User: This antibody Fv is designed against a bacterial corrinoid adenosyltransferase. How does it sit?

Target: MKIYTKTGDTGDTGLFGGGRTPKNDPRVEAYGDVDELNAAIGLARASEPMPRVDEVLVPIQRDLFAIGALLATPDRAKMKQHLDKARIDDGRIAELERAIDDADAELEPLKAFIIPGGTPKAAALHLARTVCRRAERRVVALRGTVDVPDLALIYLNRLSDLLFTLARVANRRAGAGEVTW

Starting design: VH: EVQLQESGPSLVKPSQTLSLTCSVTGDSNRSRFWSWIRKFPGNKLEYMGYISSSGIKFYHPSLKSRISITRDTSKNQYYLQLNSVTTEDTATYYCARGLLLYWGQGTSVTVSS VL: DIVLTQSPATLSVTPGDSVSLSCRASQSINDFLHWYQQKSHESPRLLIKYAKKLVSGIPSRFSGSGSGTDFTLSINSVETEDFGMYFCQQDLDEPLTFGGGTKLEIK

Computed backbone of the complex, before any changes:
């Protein structure tokens, strides 16, 4: 299959289930931001191997693909079997919270706001965090027009916290300091 | 809670391959790292290596030519294979899970003619 | 490899004594140092993580201190169940390394 299909060249894009919609549709914008978030996490994984951090991120990228599929699917009945793999449940949220707690155990409490930066990996994680916050806002905006599971929003909110904490871990283990405000 | 049990032979002859199994119960894939550690006579501990949930492996450089760590996630089992053993490989072998090590029961292995 | 040197090798004490066990790293490991206890015929058990954080369920008579290269495990009023081996371990760099251990034994 060719990577390009040319069906998007007119400012439209395909939806799961075969429908067409403008690329500025709120569903398409939310999906696009989740797709960008997933790519930003991929960049962070590629930046200086750190298995302690990277192993946390792998299942998260699968979860983000699942969230993207939910956002891109206008008729969930037609795509049910694909969406069964796309479930985000309380167990996945608990995994994010456990990862935050594990990471916090090796960090000192913050006494001030920090300026995003440090090693390339930490910087990439902070970029991913800000993309995650934008994706969350897009999904919040979408709730007025599309049935979006609450757990997807909770997931994105928790994930931004995790990405922040992992950026601090990346800096701490590399011996890089944090710049405070 | 999570339990780790090592199993395998207690006696292995020099030049043979030592094969050990770590059986895990109670961990619903919450751990992301699975390690092998050994304790020599005289209480010296050596970290041998790990396998991660995504299949990334680390081997101690001194063992890299002889060691293999693998897994079967359908059985919740992790394996150590150490080739070409000598009497210096006589030790108690442990598997461990997680970022902060949670150790199994240990299994004693003697390498002797 | 980061070398961890534990001292003393053996500590002989009477129950009720307070003791300190030393661990020194060959280079700075910040606070990426953990303490384990291994009693006879048991597996190692984590006591202290990140130099000074007491693990849930471990008695408060145990405490850890230090950072950088010099670390101490302290036991206030040793109890009979505390006798055994104590190991420090660093997890800053691969390979993970352990100290040679301190044996805490009854006088």
């Amino acid at each position: 299959m060719k990577i390009y299909t040319k069906t998007g060249d007119t400012g439209d894009t395909g939806l799961f289930g075969g429908g067409r919609t403008p690329k500025n549709d709120p569903r398409v914008e939310a999906y696009g931001d989740v797709d960008e978030l997933n790519a930003a996490i991929g960049l962070a994984r590629a930046s200086e191997p750190m298995p302690r951090v990277d192993e946390v991120l792998v299942p998260i990228q699968r979860d983000l693909f699942a969230i993207g599929a939910l956002l891109a699917t206008p008729d969930r009945a037609k795509m049910k079997q694909h969406l069964d793999k796309a479930r985000i449940d309380d167990g996945r949220i608990a995994e994010l919270e456990r990862a935050i707690d594990d990471a916090d155990a090796e960090l000192e409490p913050l006494k001030a706001f920090i300026i995003p930066g440090g090693t390339p990996k930490a910087a990439a994680l902070h970029l991913a965090r800000t993309v995650c916050r934008r994706a969350e806002r897009r999904v919040v905006a979408l709730r007025g027009t599309v049935d979006v599971p609450d757990l997807a929003l909770i997931y994105l909110n928790r994930l931004s916290d995790l990405l922040f904490t992992l950026a601090r871990v990346a800096n701490r283990r590399a011996g890089a300091g944090e710049v405070t405000w | 809670e999570v339990q780790l049990q090592e199993s395998g032979p207690s006696l292995v002859k020099p030049s043979q391959t030592l094969s050990l199994t770590c059986s895990v119960t109670g961990d619903s894939n919450r751990s992301r790292f699975w390690s092998w550690i050994r304790k020599f006579p005289g209480n010296k501990l050596e970290y041998m290596g790990y396998i991660s949930s995504s299949g990334i492996k680390f081997y101690h450089p001194s063992l890299k030519s002889r060691i293999s760590i693998t897994r079967d996630t359908s059985k919740n089992q992790y394996y150590l294979q150490l080739n070409s053993v000598t009497t210096e490989d006589t030790a108690t072998y442990y598997c461990a899970r997680g970022l902060l090590l949670y150790w199994g029961q240990g299994t004693s292995v003697t390498v002797s003619s | 490899d980061i070398v961890l040197t534990q001292s003393p090798a053996t500590l002989s004490v009477t129950p009720g004594d307070s003791v300190s066990l030393s661990c020194r790293a060959s280079q700075s490991i910040n606070d990426f140092l953990h303490w384990y206890q291994q009693k006879s015929h048991e597996s190692p058990r984590l006591l202290i993580k990140y130099a000074k954080k007491l693990v849930s369920g471990i008695p408060s008579r145990f405490s850890g201190s230090g950072s950088g290269t010099d670390f101490t495990l302290s036991i206030n009023s040793v109890e009979t169940e505390d006798f055994g081996m104590y190991f420090c371990q660093q997890d800053l760099d691969e390979p993970l390394t352990f100290g040679g251990g301190t044996k805490l034994e009854i006088k």

Advisor: The structures and binding effects here are all computed, not measured in a laboratory. Numbering is sequential along each chain; binder residues carry VH or VL, and unprefixed ones belong to the target.

The site is mostly helical and rich in charges. VH covers P51, R52, E55, V56 and R98, while VL lies against A105, E106, R172 and R173 and also reaches R52. Each mutant is compared with the parent sequence, meaning the best design so far.

User: VL D91 in CDR-L3 forms salt bridges with R52 and R173. Does VL D91W weaken or strengthen the predicted grip?

Advisor: It weakens it greatly. Tryptophan makes a backbone hydrogen bond to R52 and rests against E106, but the pose shifts. Losing both salt bridges probably outweighs the added packing.

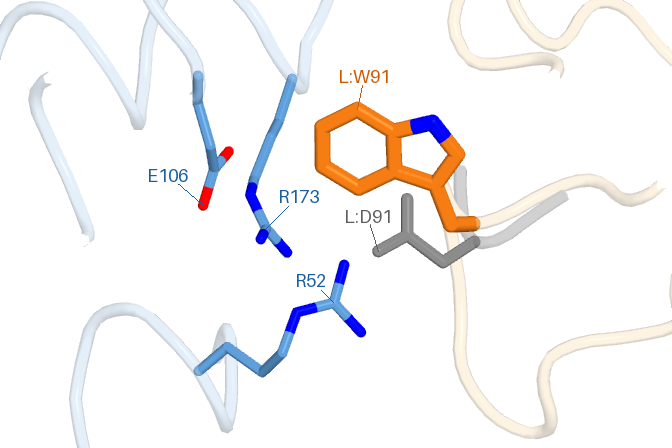
VL D91W near R52, E106 and R173, with the old side chain gray, the new one orange and target residues blue. Each close-up shows one of several predicted models, with close polar atoms joined by dashes; only those that persist from model to model count as bonds in the text.

User: VL Y50 in CDR-L2 lies against A105 and E106. What is the impact of VL Y50T?

Advisor: Predicted binding strength decreases. Threonine only grazes A105, and seems too short to cover the surface the ring does.

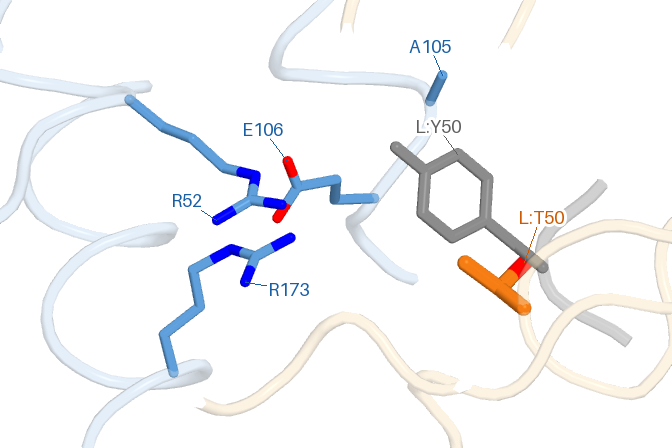
VL Y50T with R52, A105, E106 and R173.

User: Does VL D91T, a small polar replacement for the aspartate bridging R52 and R173, hurt binding?

Advisor: Yes, it hurts predicted binding badly. Threonine makes only a backbone hydrogen bond to R52, and the pose moves. Similar size and polarity apparently cannot replace the negative charge.

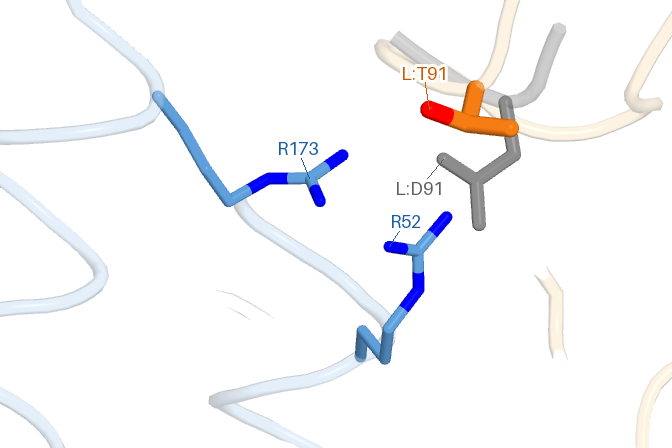
VL D91T with R52 and R173.

User: VH S52 in CDR-H2 nestles against E55 and hydrogen-bonds to it. How does VH S52R change affinity?

Advisor: It lowers predicted affinity sharply. Arginine does form a salt bridge with E55, but the binder shifts, pulling VH R32 off E55 and V56, and VH F33 off P51. The spot probably lacks room for a long side chain.

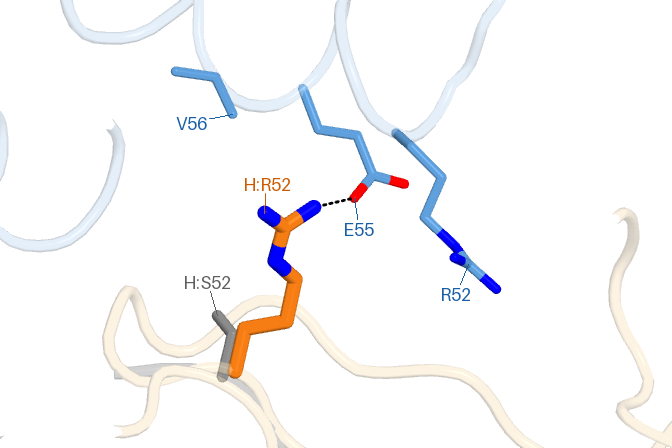
VH S52R with R52, E55 and V56, the old binder superimposed on the new pose.

User: VH N29 has no lasting contact, VH L99 leans on R52, and VL D31 pairs with R172 near E108. Would VH N29Y + VH L99N + VL D31E bind better or worse than the parent sequence?

Advisor: Worse; predicted binding drops. VH Y29 finds no steady partner, VL E31 keeps the salt bridge, and VH N99 hardly reaches R52. Lost leucine packing is a plausible cause, though the swaps are not separated.

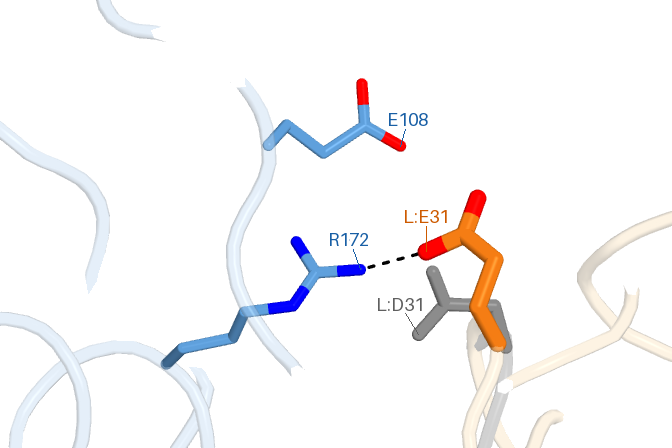
VL D31E with E108 and R172.

User: VL K53 in CDR-L2 hydrogen-bonds to the backbone of A105. Is VL K53H tighter, looser or the same?

Advisor: Looser, in the prediction. Histidine holds no steady contact, probably because it lacks lysine's reach to that backbone.

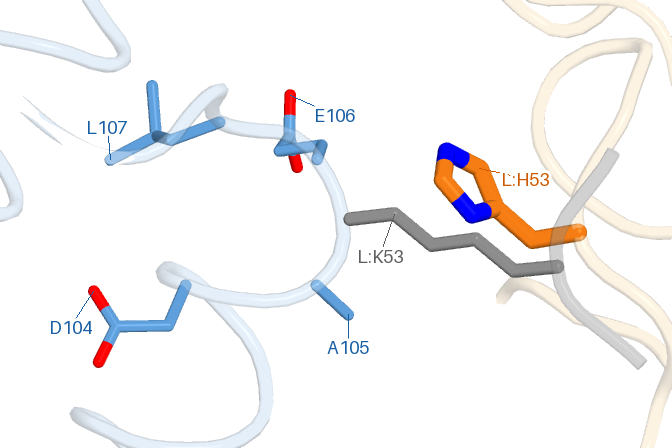
VL K53H with D104, A105, E106 and L107.

User: VH R32 in CDR-H1 lies across E55 and V56, near the like-charged R98. Does VH R32F weaken or strengthen the grip?

Advisor: The predicted grip weakens greatly, and no reliable pose emerges. A rigid nonpolar ring may suit this charged patch poorly, but there are no trustworthy contacts to confirm that.

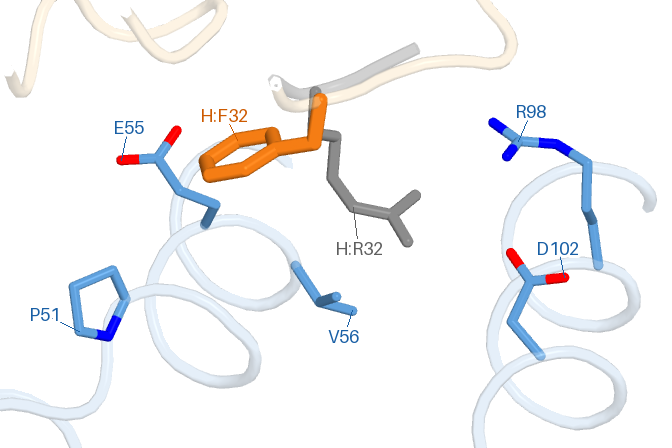
VH R32F superimposed on the parent's pose, with P51, E55, V56, R98 and D102.

User: VH F33 covers P51, R52 and E55, VH S54 hydrogen-bonds to E55, and VH L99 touches R52. What is the impact of VH F33I + VH S54D + VH L99M?

Advisor: Predicted binding strength falls steeply, and the placement becomes uncertain. Aspartate could repel E55, and isoleucine offers less surface than the ring, but no single swap can be blamed.

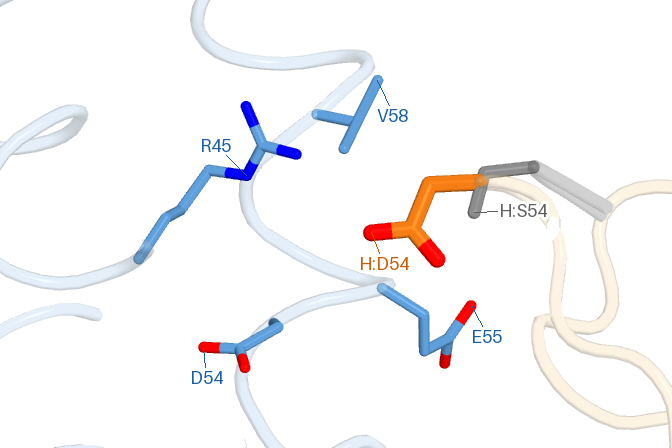
VH S54D with R45, D54, E55 and V58.

User: VH Y50 brushes P51, while VH S52 and VH S54 hydrogen-bond to E55. Does VH Y50F + VH S52R + VH S54A hurt binding?

Advisor: Yes, severely in the prediction, which settles on no dependable pose. VH S52R is damaging alone, and removing the second serine hydroxyl may compound that.

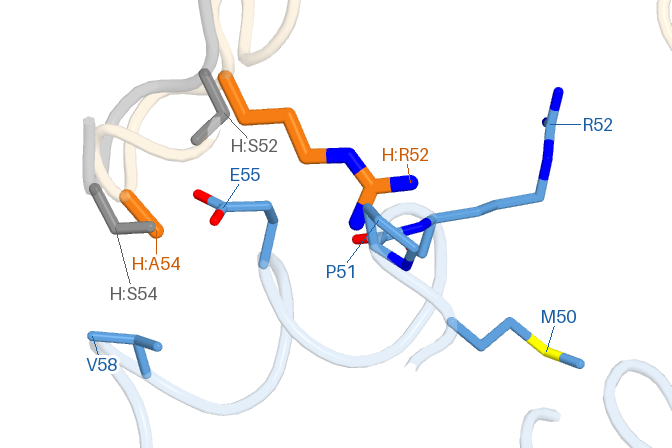
VH S52R + VH S54A superimposed on the parent's pose, with M50, P51, R52, E55 and V58.

User: How does VL D91L, putting leucine in place of the salt bridges to R52 and R173, change affinity?

Advisor: It lowers predicted affinity a great deal. Leucine makes just a backbone hydrogen bond to R52, and VL F32 loses E106. Aromatic, polar and aliphatic replacements all fare poorly, pointing to the missing charge.

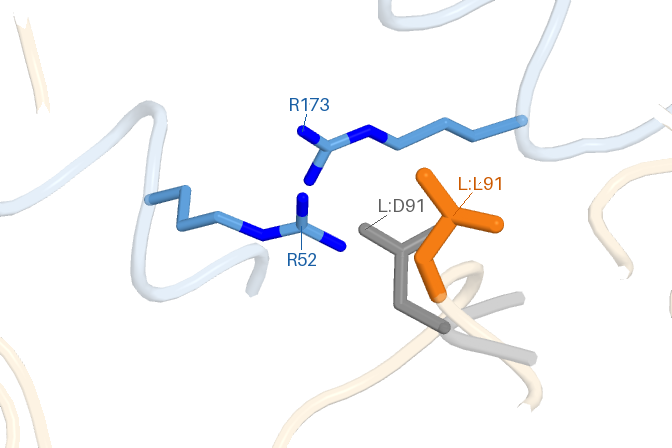
VL D91L with R52 and R173.

User: VH R30 contacts R98, VH S54 bonds to E55, and VL Y50 covers A105 and E106. Would VH R30K + VH S54F + VL Y50A bind better or worse?

Advisor: Much worse by prediction, with no convincing pose. Alanine removes the ring, as VL Y50T does, and phenylalanine may crowd E55, but their shares are unknown.

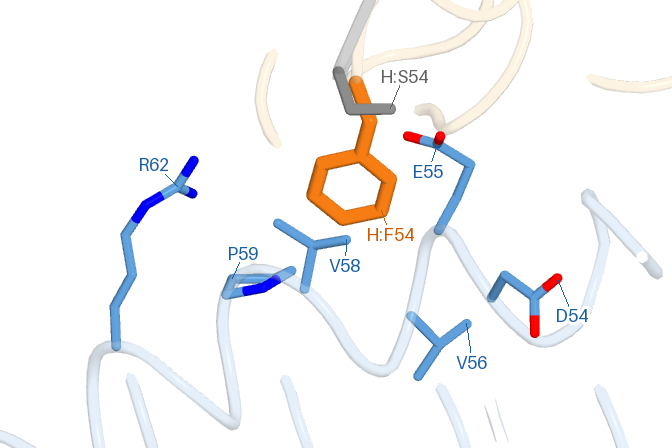
VH S54F superimposed on the parent's pose, with D54, E55, V56, V58, P59 and R62.

User: VH S52 bonds to E55, VH S53 grazes it, and VH L99 rests on R52. What is the verdict on VH S52Y + VH S53R + VH L99D?

Advisor: Predicted to be looser. VH R53 gains a salt bridge with E95 but sits near the positive R98. VH Y52 touches E55 without the hydrogen bond, VH D99 loses R52, and the pose shifts. The losses seem to outweigh the new pairing.

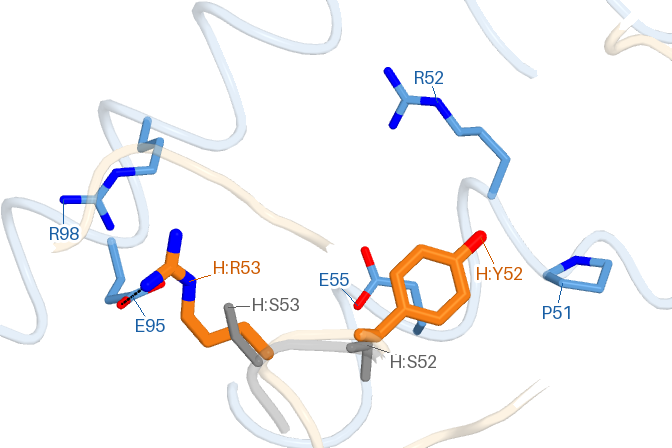
VH S52Y + VH S53R with P51, R52, E55, E95 and R98, the old binder superimposed on the new pose.

User: VH G98 in CDR-H3 has no steady contact. Does VH G98E weaken or strengthen the grip?

Advisor: It strengthens the predicted grip, and this mutant becomes the parent sequence. Glutamate just reaches the target's R98, and VH S53 gains a hydrogen bond to E55. Contact is light, but a negative charge may ease repulsion among R98, VH R30 and VH R32.

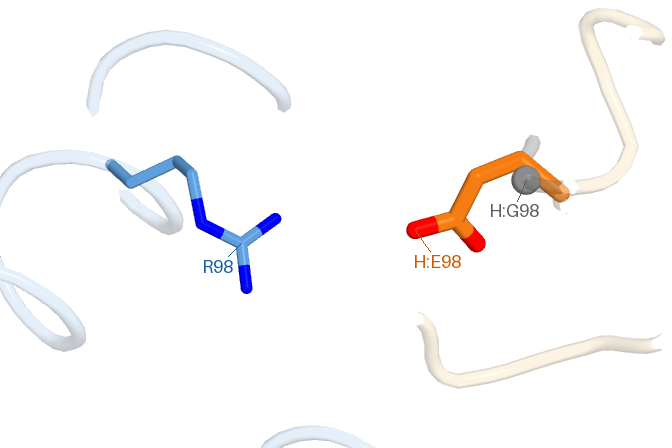
VH G98E with the target's R98.

User: VH E98 now lightly touches R98. What is the impact of VH E98M?

Advisor: Predicted binding strength decreases markedly. Methionine finds no steady contact, the pose moves, and a salt bridge between VH R30 and E95 is lost. That suggests glutamate contributes through charge rather than bulk.

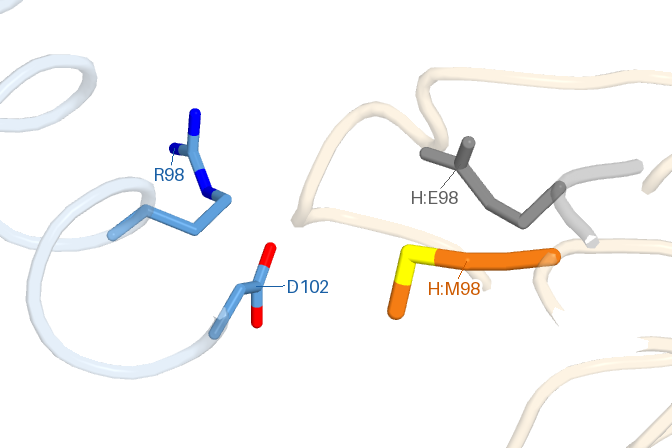
VH E98M with the target's R98 and D102.

User: VH S53 hydrogen-bonds to E55, VL N30 skims R172, and VL L96 skims R52. Does VH S53L + VL N30R + VL L96W hurt binding?

Advisor: No, it helps predicted binding, and all three swaps are kept. VH L53 bonds to E55 through its backbone, VL R30 hydrogen-bonds to the backbone of R172, and VL W96 still only skims R52. VL F32 loses contact with R172. The arginine's new bond may help, but no swap is tested alone.

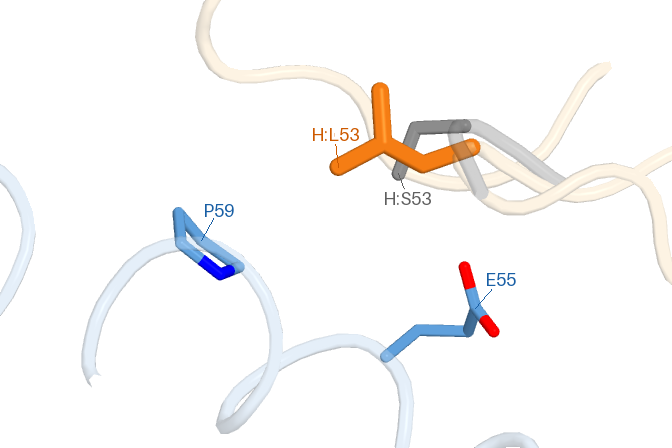
VH S53L with E55 and P59.

User: Which design comes out best, and what does this target want?

Advisor: The best predicted binder carries VH S53L + VH G98E + VL N30R + VL L96W. Its interface is modelled with confidence and includes a salt bridge between VH E98 and R98.

Final design: VH: EVQLQESGPSLVKPSQTLSLTCSVTGDSNRSRFWSWIRKFPGNKLEYMGYISLSGIKFYHPSLKSRISITRDTSKNQYYLQLNSVTTEDTATYYCARELLLYWGQGTSVTVSS VL: DIVLTQSPATLSVTPGDSVSLSCRASQSIRDFLHWYQQKSHESPRLLIKYAKKLVSGIPSRFSGSGSGTDFTLSINSVETEDFGMYFCQQDLDEPWTFGGGTKLEIK

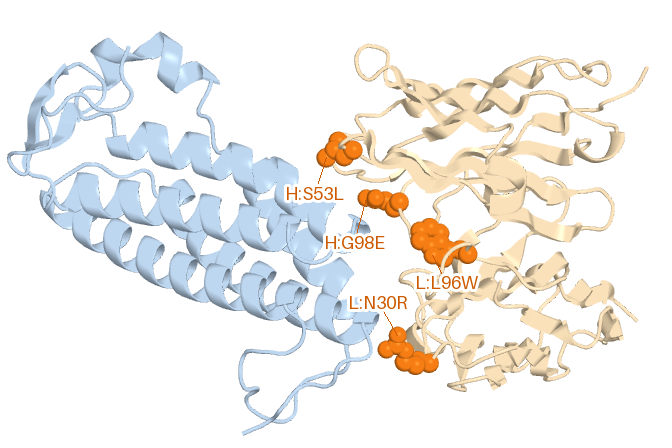
The whole final complex, with the target pale blue, the binder pale orange and side chains that differ from the start as orange spheres.

The predictions favor acidic side chains facing the target's arginines: VL D91 for R52 and R173, and VH E98 for R98. Around E55 they favor small hydrogen-bonding residues, clearly VH S52 and, on evidence from combined swaps, VH S54, with VH R32 alongside. Near A105 and E106 they favor the ring of VL Y50 and the long reach of VL K53. VH F33 and VH L99 pack against R52, though neither is tested alone.

They disfavor neutral residues at VL 91 or VH 98, bulk at VH 52, phenylalanine at VH 32, and shorter side chains at VL 50 or VL 53, as well as a new salt bridge that comes at the cost of the surrounding fit.